# Substitutions in an antibody Fv against an MqsR family toxin

The target is a type II toxin-antitoxin system MqsR family toxin from Companilactobacillus.

Target sequence (residues unprefixed): MANPNDIKKVIEAIKKKRFFWKLSHRSKNYQTLSILGLGEEAIFNIIYNDLSWRDYSSGPLLDDHIPPIPGNIWIFGLTISNQKCYLKFQDKPSGIIMWISIHKQEYPLYLPYK

Starting Fv (heavy chain H: and light chain L:, each numbered sequentially): VH: QVQLVQSGAEVKKPGSSVKVSCKASGGSFSVFANSWVRQAPGQGLEWMGSITPIFGTANYAQKFQGRVTITADESTSTAYMELSSLRSEDTAVYYCARPDSPDSTHWGQGTLVTVSS VL: DIQMTQSPSSVSASVGDRVTITCRASQGVDKDLNWYQQKPGKAPKLLIYAVSNLASGVPSRFSGSGSGTDFTLTISSLQPEDFATYYCQQYFDYITFGQGTKVEIK

In silico complex, binder last:
């Protein structure tokens, strides 16, 4: 479990790298965009503006592939347009921030600092 | 403007180690990936590894795993690459590079490392 | 590691010629592919990012296409300053470069 200062650094870092954000082409992500009535750029702007360190759930974690794809995994919970969302990104060796998951929470997400 | 200035050329014996530095000025050091890429004479580009200084964890190409160590010092805005157990085939120009945006990558001037007996 | 294979290894061409360089990945890399240009004695220069987007200051005679495993760099009308070596680079999983394609004066 990361401490608050590390989480703040992670959030600062990914926001400074806004141009490196990519959304994974998973159907659940696009289903969520459709349900919320948001495009990819719009949902990224909401995350950029609203994500804070207290939204932290877990990380750094290894990717769940075998073998793991390199880069730390970070998981957050954020309410977007009155919908509780599950957010997961990977910080890849290239510097890309890959948003693996942006979708509705299917189960309660534990947020240790809220 | 971002500038990457590398340490000077080195001549090394087989079996020794070399540590090349890459000092950044301008831009944000801590959040962007710092990559090391080498090029042997007349050969292509070869990625060795990278580090994002604020995260502290380096990633290495499989070929160099166990011989290369990449580090960053945020206080001096300097990245380092150390290659151990040098062989003659490690003779190359070593570059540091930093992509500050998707459409722009800054490169150091290169550091020639010559490994000869 | 994902291996990147460029073709051809070299091409001899005249000013005004259309030049096509291909790059094949050993497994899918989505659109995580860049092209670099390098002149002798110089550091590489980013030419195209994410398959098809021109880097800052790159002229429109350069274009890129492809996805997955097969990618192409095209120079529509070769200019004197385009004689260089070109590298593809994937960044999907770690980072690897192709072996390079040298474009020479015919």
């Amino acid at each position: 479990m990361a401490n608050p200062n590390d989480i703040k650094k992670v959030i600062e870092a990914i926001k400074k790298k806004r141009f490196f954000w990519k959304l994974s082409h998973r159907s659940k992500n696009y289903q969520t965009l459709s349900i919320l009535g948001l495009g990819e750029e719009a949902i990224f702007n909401i995350i950029y503006n609203d994500l804070s360190w207290r939204d932290y759930s877990s990380g750094p974690l290894l990717d769940d592939h075998i073998p793991p794809i390199p880069g730390n995994i970070w998981i957050f919970g954020l309410t977007i347009s009155n919908q509780k969302c599950y957010l997961k990104f990977q910080d890849k060796p290239s510097g890309i921030i890959m948003w693996i998951s942006i979708h509705k929470q299917e189960y309660p997400l534990y947020l240790p600092y809220k | 403007q971002v500038q990457l200035v590398q340490s000077g050329a080195e001549v090394k014996k087989p079996g020794s180690s070399v540590k090349v530095s890459c000092k950044a000025s301008g831009g944000s050091f801590s959040v962007f990936a710092n990559s090391w890429v080498r090029q042997a004479p007349g050969q292509g580009l070869e990625w060795m590894g990278s580090i994002t200084p604020i995260f502290g964890t380096a990633n290495y190409a499989q070929k160099f795993q166990g011989r290369v160590t990449i580090t960053a010092d945020e206080s001096t805005s300097t990245a380092y690459m150390e290659l151990s157990s040098l062989r003659s085939e490690d003779t190359a120009v070593y570059y540091c590079a930093r992509p500050d945006s998707p459409d722009s990558t800054h490169w150091g001037q290169g550091t020639l490392v010559t490994v000869s007996s | 590691d994902i291996q990147m294979t460029q073709s051809p290894s070299s091409v001899s061409a005249s000013v005004g010629d259309r030049v096509t360089i291909t790059c094949r990945a050993s497994q899918g890399v989505d659109k995580d592919l860049n092209w670099y240009q390098q002149k002798p004695g110089k550091a590489p220069k980013l030419l195209i990012y994410a398959v098809s987007n021109l880097a800052s200051g790159v002229p429109s005679r350069f274009s890129g296409s492809g996805s997955g495993t097969d990618f192409t760099l095209t120079i529509s009308s070769l200019q004197p300053e385009d004689f260089a070596t070109y590298y593809c680079q994937q960044y999907f999983d770690y980072i690897t470069f192709g072996q390079g394609t040298k474009v020479e004066i015919k």

All structures and outcomes below are model-based predictions, untested by experiment.

## 1. H:S28Y/H:D100F

As a result of H:S28Y/H:D100F, predicted affinity fell sharply from that of the starting design. H:S28 in CDR-H1 had only grazed target K16, and H:D100 in CDR-H3 had only grazed F20. With aromatic rings at both positions, the complex could not be modelled reliably. Crowding was a possible cause, but neither substitution could be singled out.

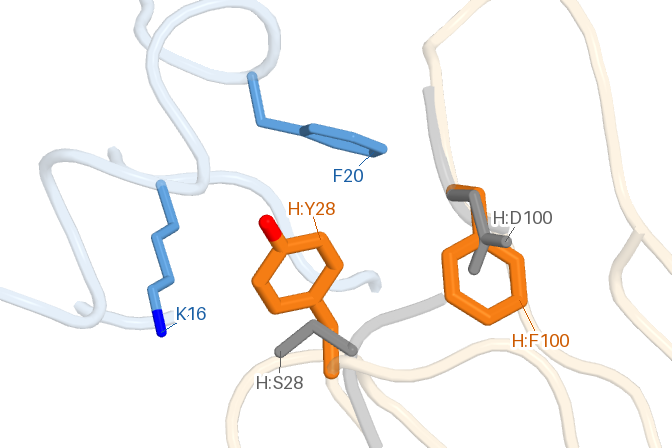
H:S28Y/H:D100F near target K16 and F20, with old side chains in gray, new ones in orange and target residues in blue. In every panel, a dashed line is a polar contact in that particular model; the discussion ignores those that don't recur across predictions.

## 2. H:V31A

Binding was modelled for the H:V31A variant, and the result was parity with the starting design. Like valine, alanine in this CDR-H1 position packed against A13 and K16 on a target helix, and its backbone added a hydrogen bond to K17. A methyl group apparently sufficed, but the substitution was not kept.

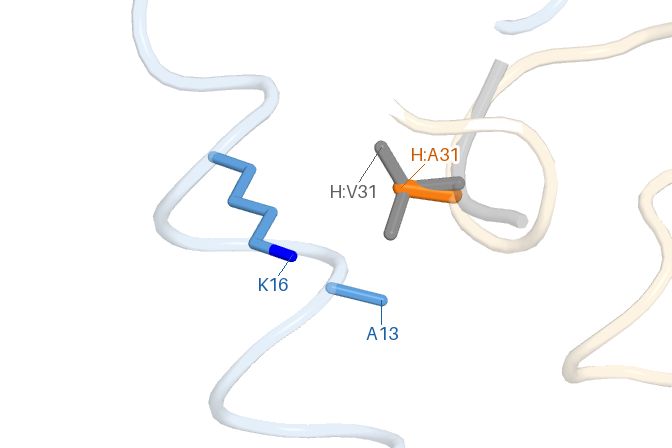
H:V31A beside target A13 and K16.

## 3. H:S28R/H:F32W

Given H:S28R/H:F32W, the binder was expected to bind far worse. In CDR-H1, H:S28 had brushed K16 and H:F32 had packed on K17 and F20, but the variant yielded no trustworthy binding arrangement. Arginine may have been repelled by the lysines, or tryptophan may have been too large. The starting design remained the current lead.

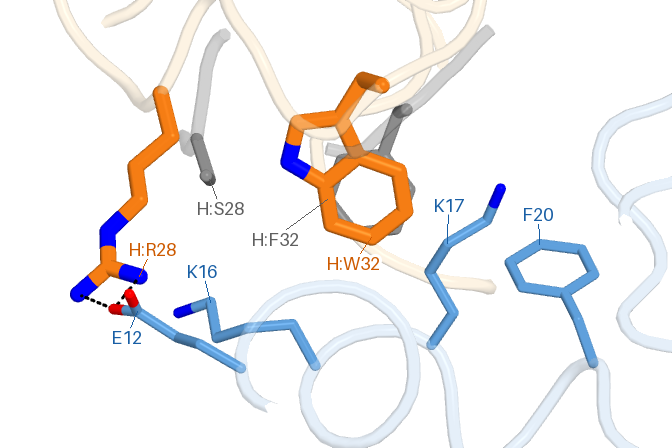
H:S28R/H:F32W with target E12, K16, K17 and F20.

## 4. H:N59G/L:I95V

With H:N59G/L:I95V, the modelled complex seemed more tightly bound, and this variant became the current lead. H:N59 in CDR-H2 had packed on loop residue P93, whereas glycine only skimmed P70 and P93. In CDR-L3, valine preserved the isoleucine's packing on S94.

Elsewhere, H:V31 gained packing on K17, and L:Y91 traded packing on S94 for a backbone hydrogen bond to it. H:P102 lost its packing on F20, and L:F92 its hydrogen bond to K92. Smaller side chains may have let the target loop settle differently, though neither substitution earned the credit alone.

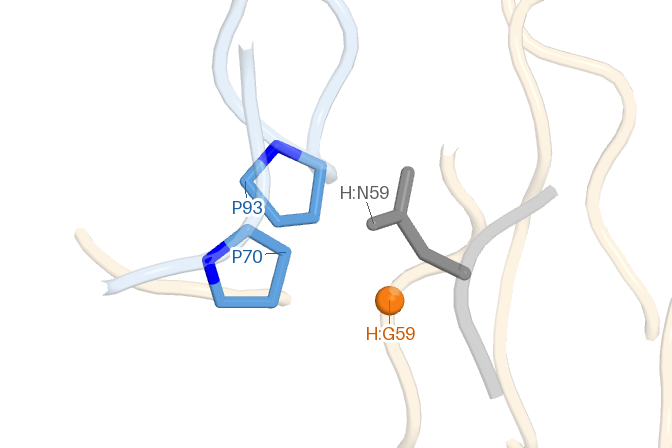
H:N59G near target P70 and P93.

## 5. H:P99A

With H:P99A, the binder was predicted to bind more avidly, so the substitution joined the current lead. Neither proline nor alanine made more than glancing contact with F20. However, H:P102 recovered its packing on F20, while H:V31 gave up packing on K17. Removing proline's backbone constraint perhaps let CDR-H3 fit better.

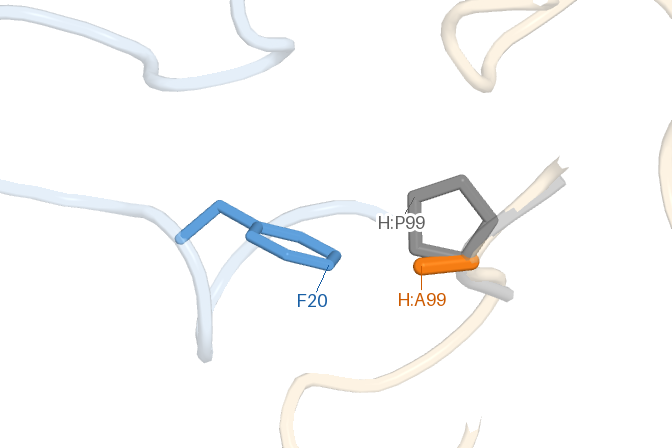
H:P99A near target F20.

## 6. H:T52W/H:A99L

For this binder, H:T52W/H:A99L severely hindered predicted binding and was discarded. H:T52 in CDR-H2 and H:A99 in CDR-H3 had only lightly touched K17 and F20, respectively. Enlarging both left no dependable model of the complex, suggesting that light contact did not mean room to spare.

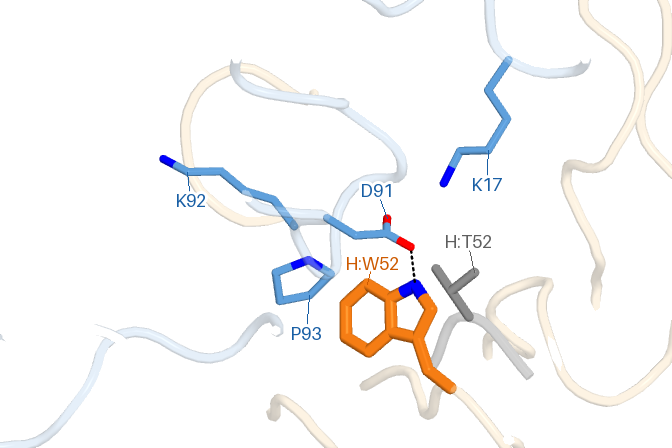
H:T52W with target K17, D91, K92 and P93.

## 7. H:F55L

As a result of H:F55L, computed affinity dropped steeply, and the current lead stood. Leucine in CDR-H2 still packed on V10 and D91, as phenylalanine had, but neighbouring H:I54 lost its packing on A13. The broad, flat ring probably filled this site and supported the loop in a way that branched leucine could not.

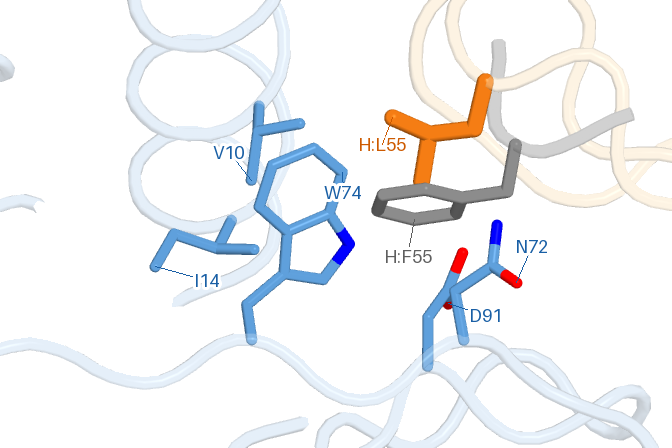
H:F55L among target V10, I14, N72, W74 and D91.

## 8. H:D100G/L:D30G

Binding was modelled for H:D100G/L:D30G, and the result was a large loss relative to the current lead. L:D30 in CDR-L1 had formed a salt bridge with K22, and H:D100 had grazed F20. Neither glycine kept a steady target contact. L:Y49 gained packing on F19, but H:P102 lost it on F20 and L:D32 on K22. The missing charge pair was a plausible cause, as was extra loop flexibility.

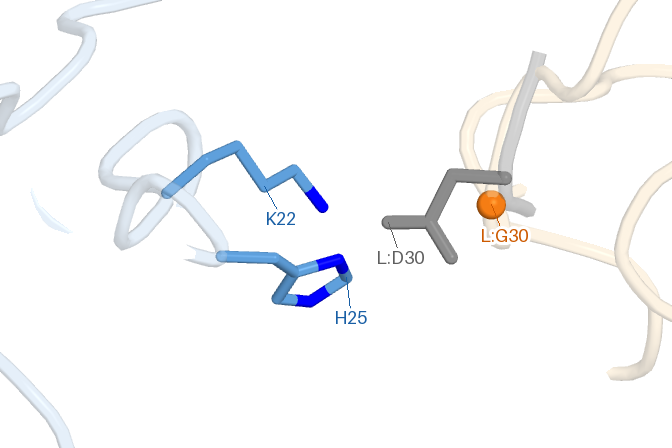
L:D30G with target K22 and H25.

## 9. L:Y94V

Given L:Y94V, the binder was expected to bind no differently, and the current lead was retained. The CDR-L3 tyrosine had packed on P70 and P93, whereas valine merely brushed P93 and S94. H:T57 gained a hydrogen bond to N72. Either that bond compensated or the ring had contributed little.

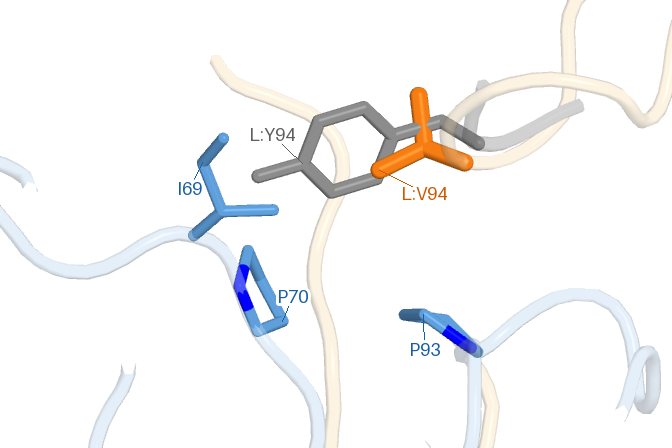
L:Y94V near target I69, P70 and P93.

## 10. H:V31A

With H:V31A, now on the H:N59G/H:P99A/L:I95V background, the predicted complex seemed more tightly bound, and this became the current lead. Alanine kept the packing on A13 and K16 and the backbone hydrogen bond to K17, which valine by now also made. The gains lay elsewhere: H:F32 packed on K16, and L:D93 packed on K92 and formed a salt bridge with it.

A smaller residue may have let the Fv seat more closely. Since the same substitution had been neutral in variant 2, its value seemed to depend on the background.

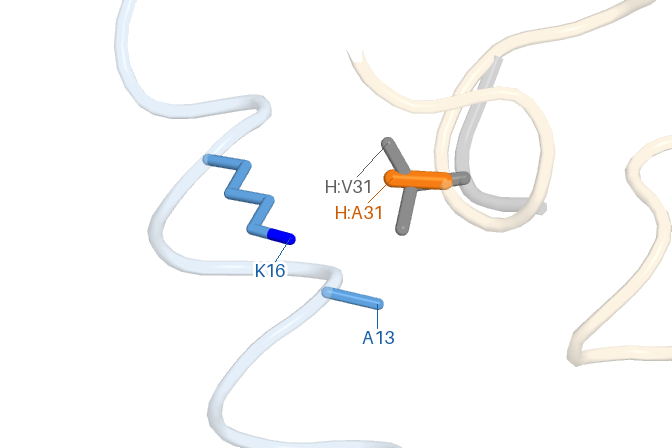
H:V31A beside target A13 and K16.

## 11. H:S28F/H:A31D

With H:S28F/H:A31D, the binder was predicted to bind less avidly, and the pair was dropped. Phenylalanine packed on K16, as serine by then did. Aspartate kept alanine's contacts and added a salt bridge to K16, while H:F55 gained a backbone hydrogen bond to N72. However, L:D93 lost its K92 contacts and a backbone hydrogen bond with S94. The new charge pair apparently could not offset the added bulk or the cost of stripping water from aspartate.

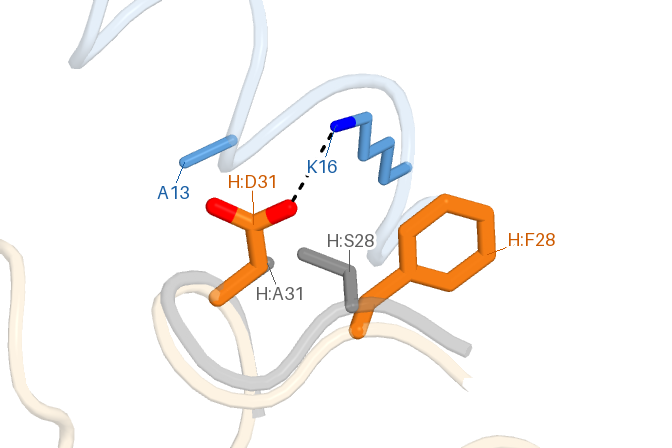
H:S28F/H:A31D beside target A13 and K16.

## 12. H:A31I

For this binder, H:A31I hindered predicted binding, so alanine stayed. Isoleucine made the same contacts with A13, K16 and K17, but H:F32 lost its packing on K16 and L:D93 lost its hold on K92. This reversed the gains of variant 10, supporting the inference that a small side chain fitted best against the helix.

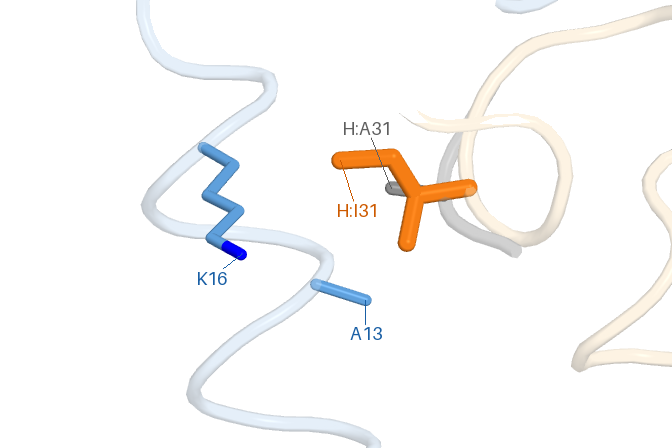
H:A31I beside target A13 and K16.

## 13. L:Y91D

As a result of L:Y91D, predicted affinity decreased greatly, leaving the current lead in place. Aspartate in CDR-L3 retained the backbone hydrogen bond to S94 but not tyrosine's packing on strand residue I96. The L:D30 salt bridge to K22 also disappeared, along with some L:D93 contacts to K92 and S94. A short, charged side chain was probably a poor partner for hydrophobic I96.

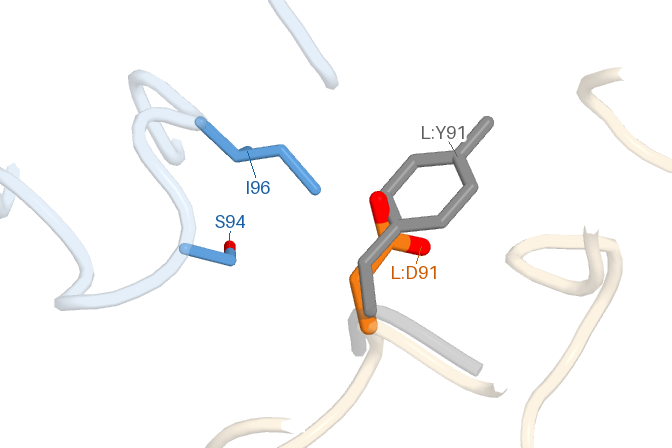
L:Y91D with target S94 and I96.

## 14. H:F32I

Binding was modelled for H:F32I, and the result was a loss relative to the current lead. Phenylalanine had packed across K16, K17 and F20, while isoleucine only grazed K17. H:A31 also lost its hydrogen bond to K17. Hydrophobicity alone seemed insufficient without the ring's reach across the lysine side chains to F20.

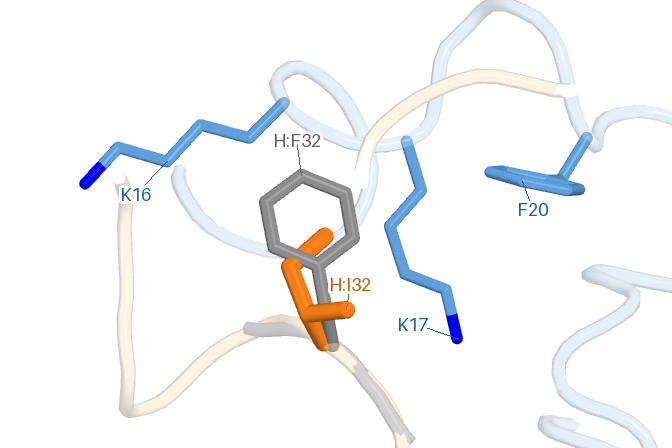
H:F32I with target K16, K17 and F20.

## 15. L:Y94L

Given L:Y94L, the binder was expected to bind about as well as the current lead, which was kept. Leucine held the packing on P93 but not on P70. H:F55 gained a backbone hydrogen bond to N72, while L:D93 lost its K92 contacts and a backbone hydrogen bond with S94. As with valine, the tyrosine ring appeared dispensable.

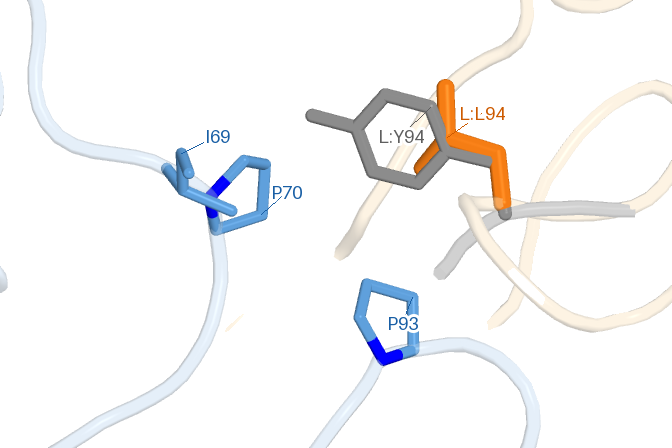
L:Y94L near target I69, P70 and P93.

## 16. H:I54W/L:Y94M

With H:I54W/L:Y94M, the modelled complex seemed far more loosely bound, and the pair was rejected. Tryptophan in CDR-H2 added E12 to isoleucine's packing on K9 and A13, and methionine preserved tyrosine's contacts with P70 and P93. H:T52 gained a hydrogen bond to K17 as H:A31 lost one, and L:D93 lost contacts with K92 and S94. Because L:Y94 had tolerated other replacements, the bulky tryptophan was the likelier cause, though it was not tested alone.

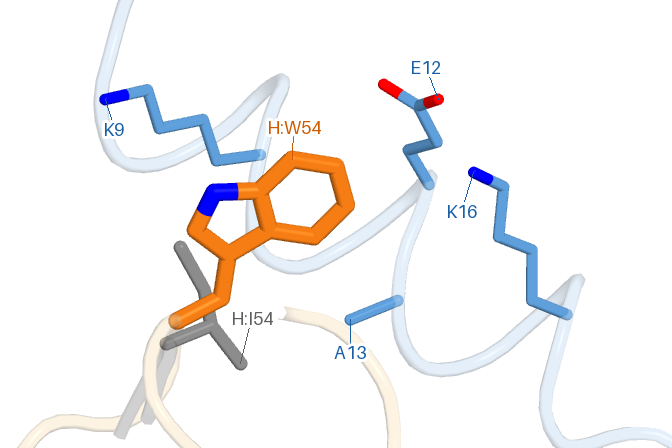
H:I54W with target K9, E12, A13 and K16.

## 17. L:D93H

With L:D93H, the binder was predicted to bind much as before, and the substitution was not adopted. The CDR-L3 aspartate had packed on K92, formed a salt bridge with it and hydrogen-bonded to S94. Histidine instead packed on I69, and H:W47 gained packing on P93. The K92 salt bridge thus seemed replaceable, so its loss alone was unlikely to explain earlier declines.

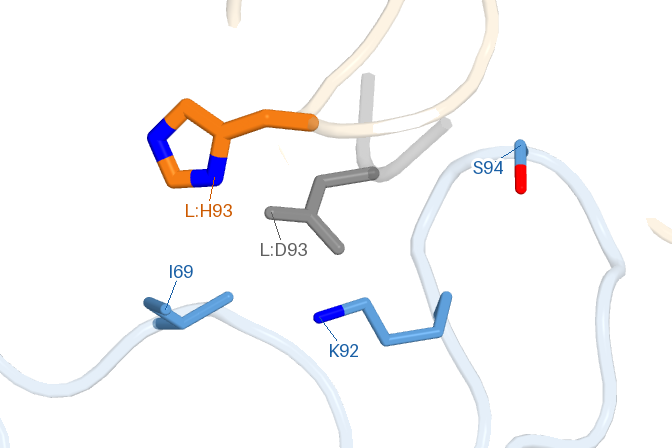
L:D93H with target I69, K92 and S94.

## What the predictions favor for this target

The best design carried H:V31A/H:N59G/H:P99A/L:I95V. It was predicted to bind far better than the starting Fv, with a confidently modelled interface.

Final sequence: VH: QVQLVQSGAEVKKPGSSVKVSCKASGGSFSAFANSWVRQAPGQGLEWMGSITPIFGTAGYAQKFQGRVTITADESTSTAYMELSSLRSEDTAVYYCARADSPDSTHWGQGTLVTVSS VL: DIQMTQSPSSVSASVGDRVTITCRASQGVDKDLNWYQQKPGKAPKLLIYAVSNLASGVPSRFSGSGSGTDFTLTISSLQPEDFATYYCQQYFDYVTFGQGTKVEIK

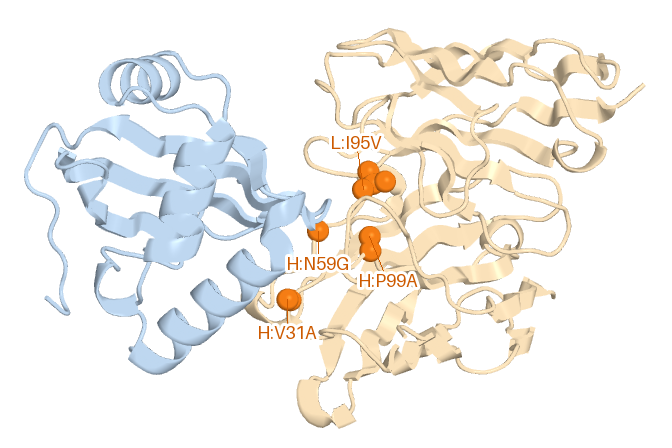
The final complex, with the target in pale blue, the binder in pale orange and side chains that differ from the start as orange spheres.

The predictions favored aromatic rings at H:F32, against K16, K17 and F20, and at H:F55, against V10 and D91. They also favored L:Y91 over an acidic residue beside I96. Along the target's helical face, compact alanine suited H:31, while H:I54 covered K9 and A13 and H:P102 met F19 and F20. Acidic L:D30 and L:D32 paired with K22, and H:S50 hydrogen-bonded to the P93 backbone, although none of these three was tested alone.

Every predicted gain came from smaller side chains, including H:A99 and the H:G59/L:V95 pair, while L:93 and L:94 tolerated some variety. The predictions argued against replacing the key rings, enlarging H:31, or removing the H:D100 and L:D30 side chains together. They also disfavored every pair of substitutions that put a bulky residue at H:28, H:52 or H:54, even when it brought new contacts.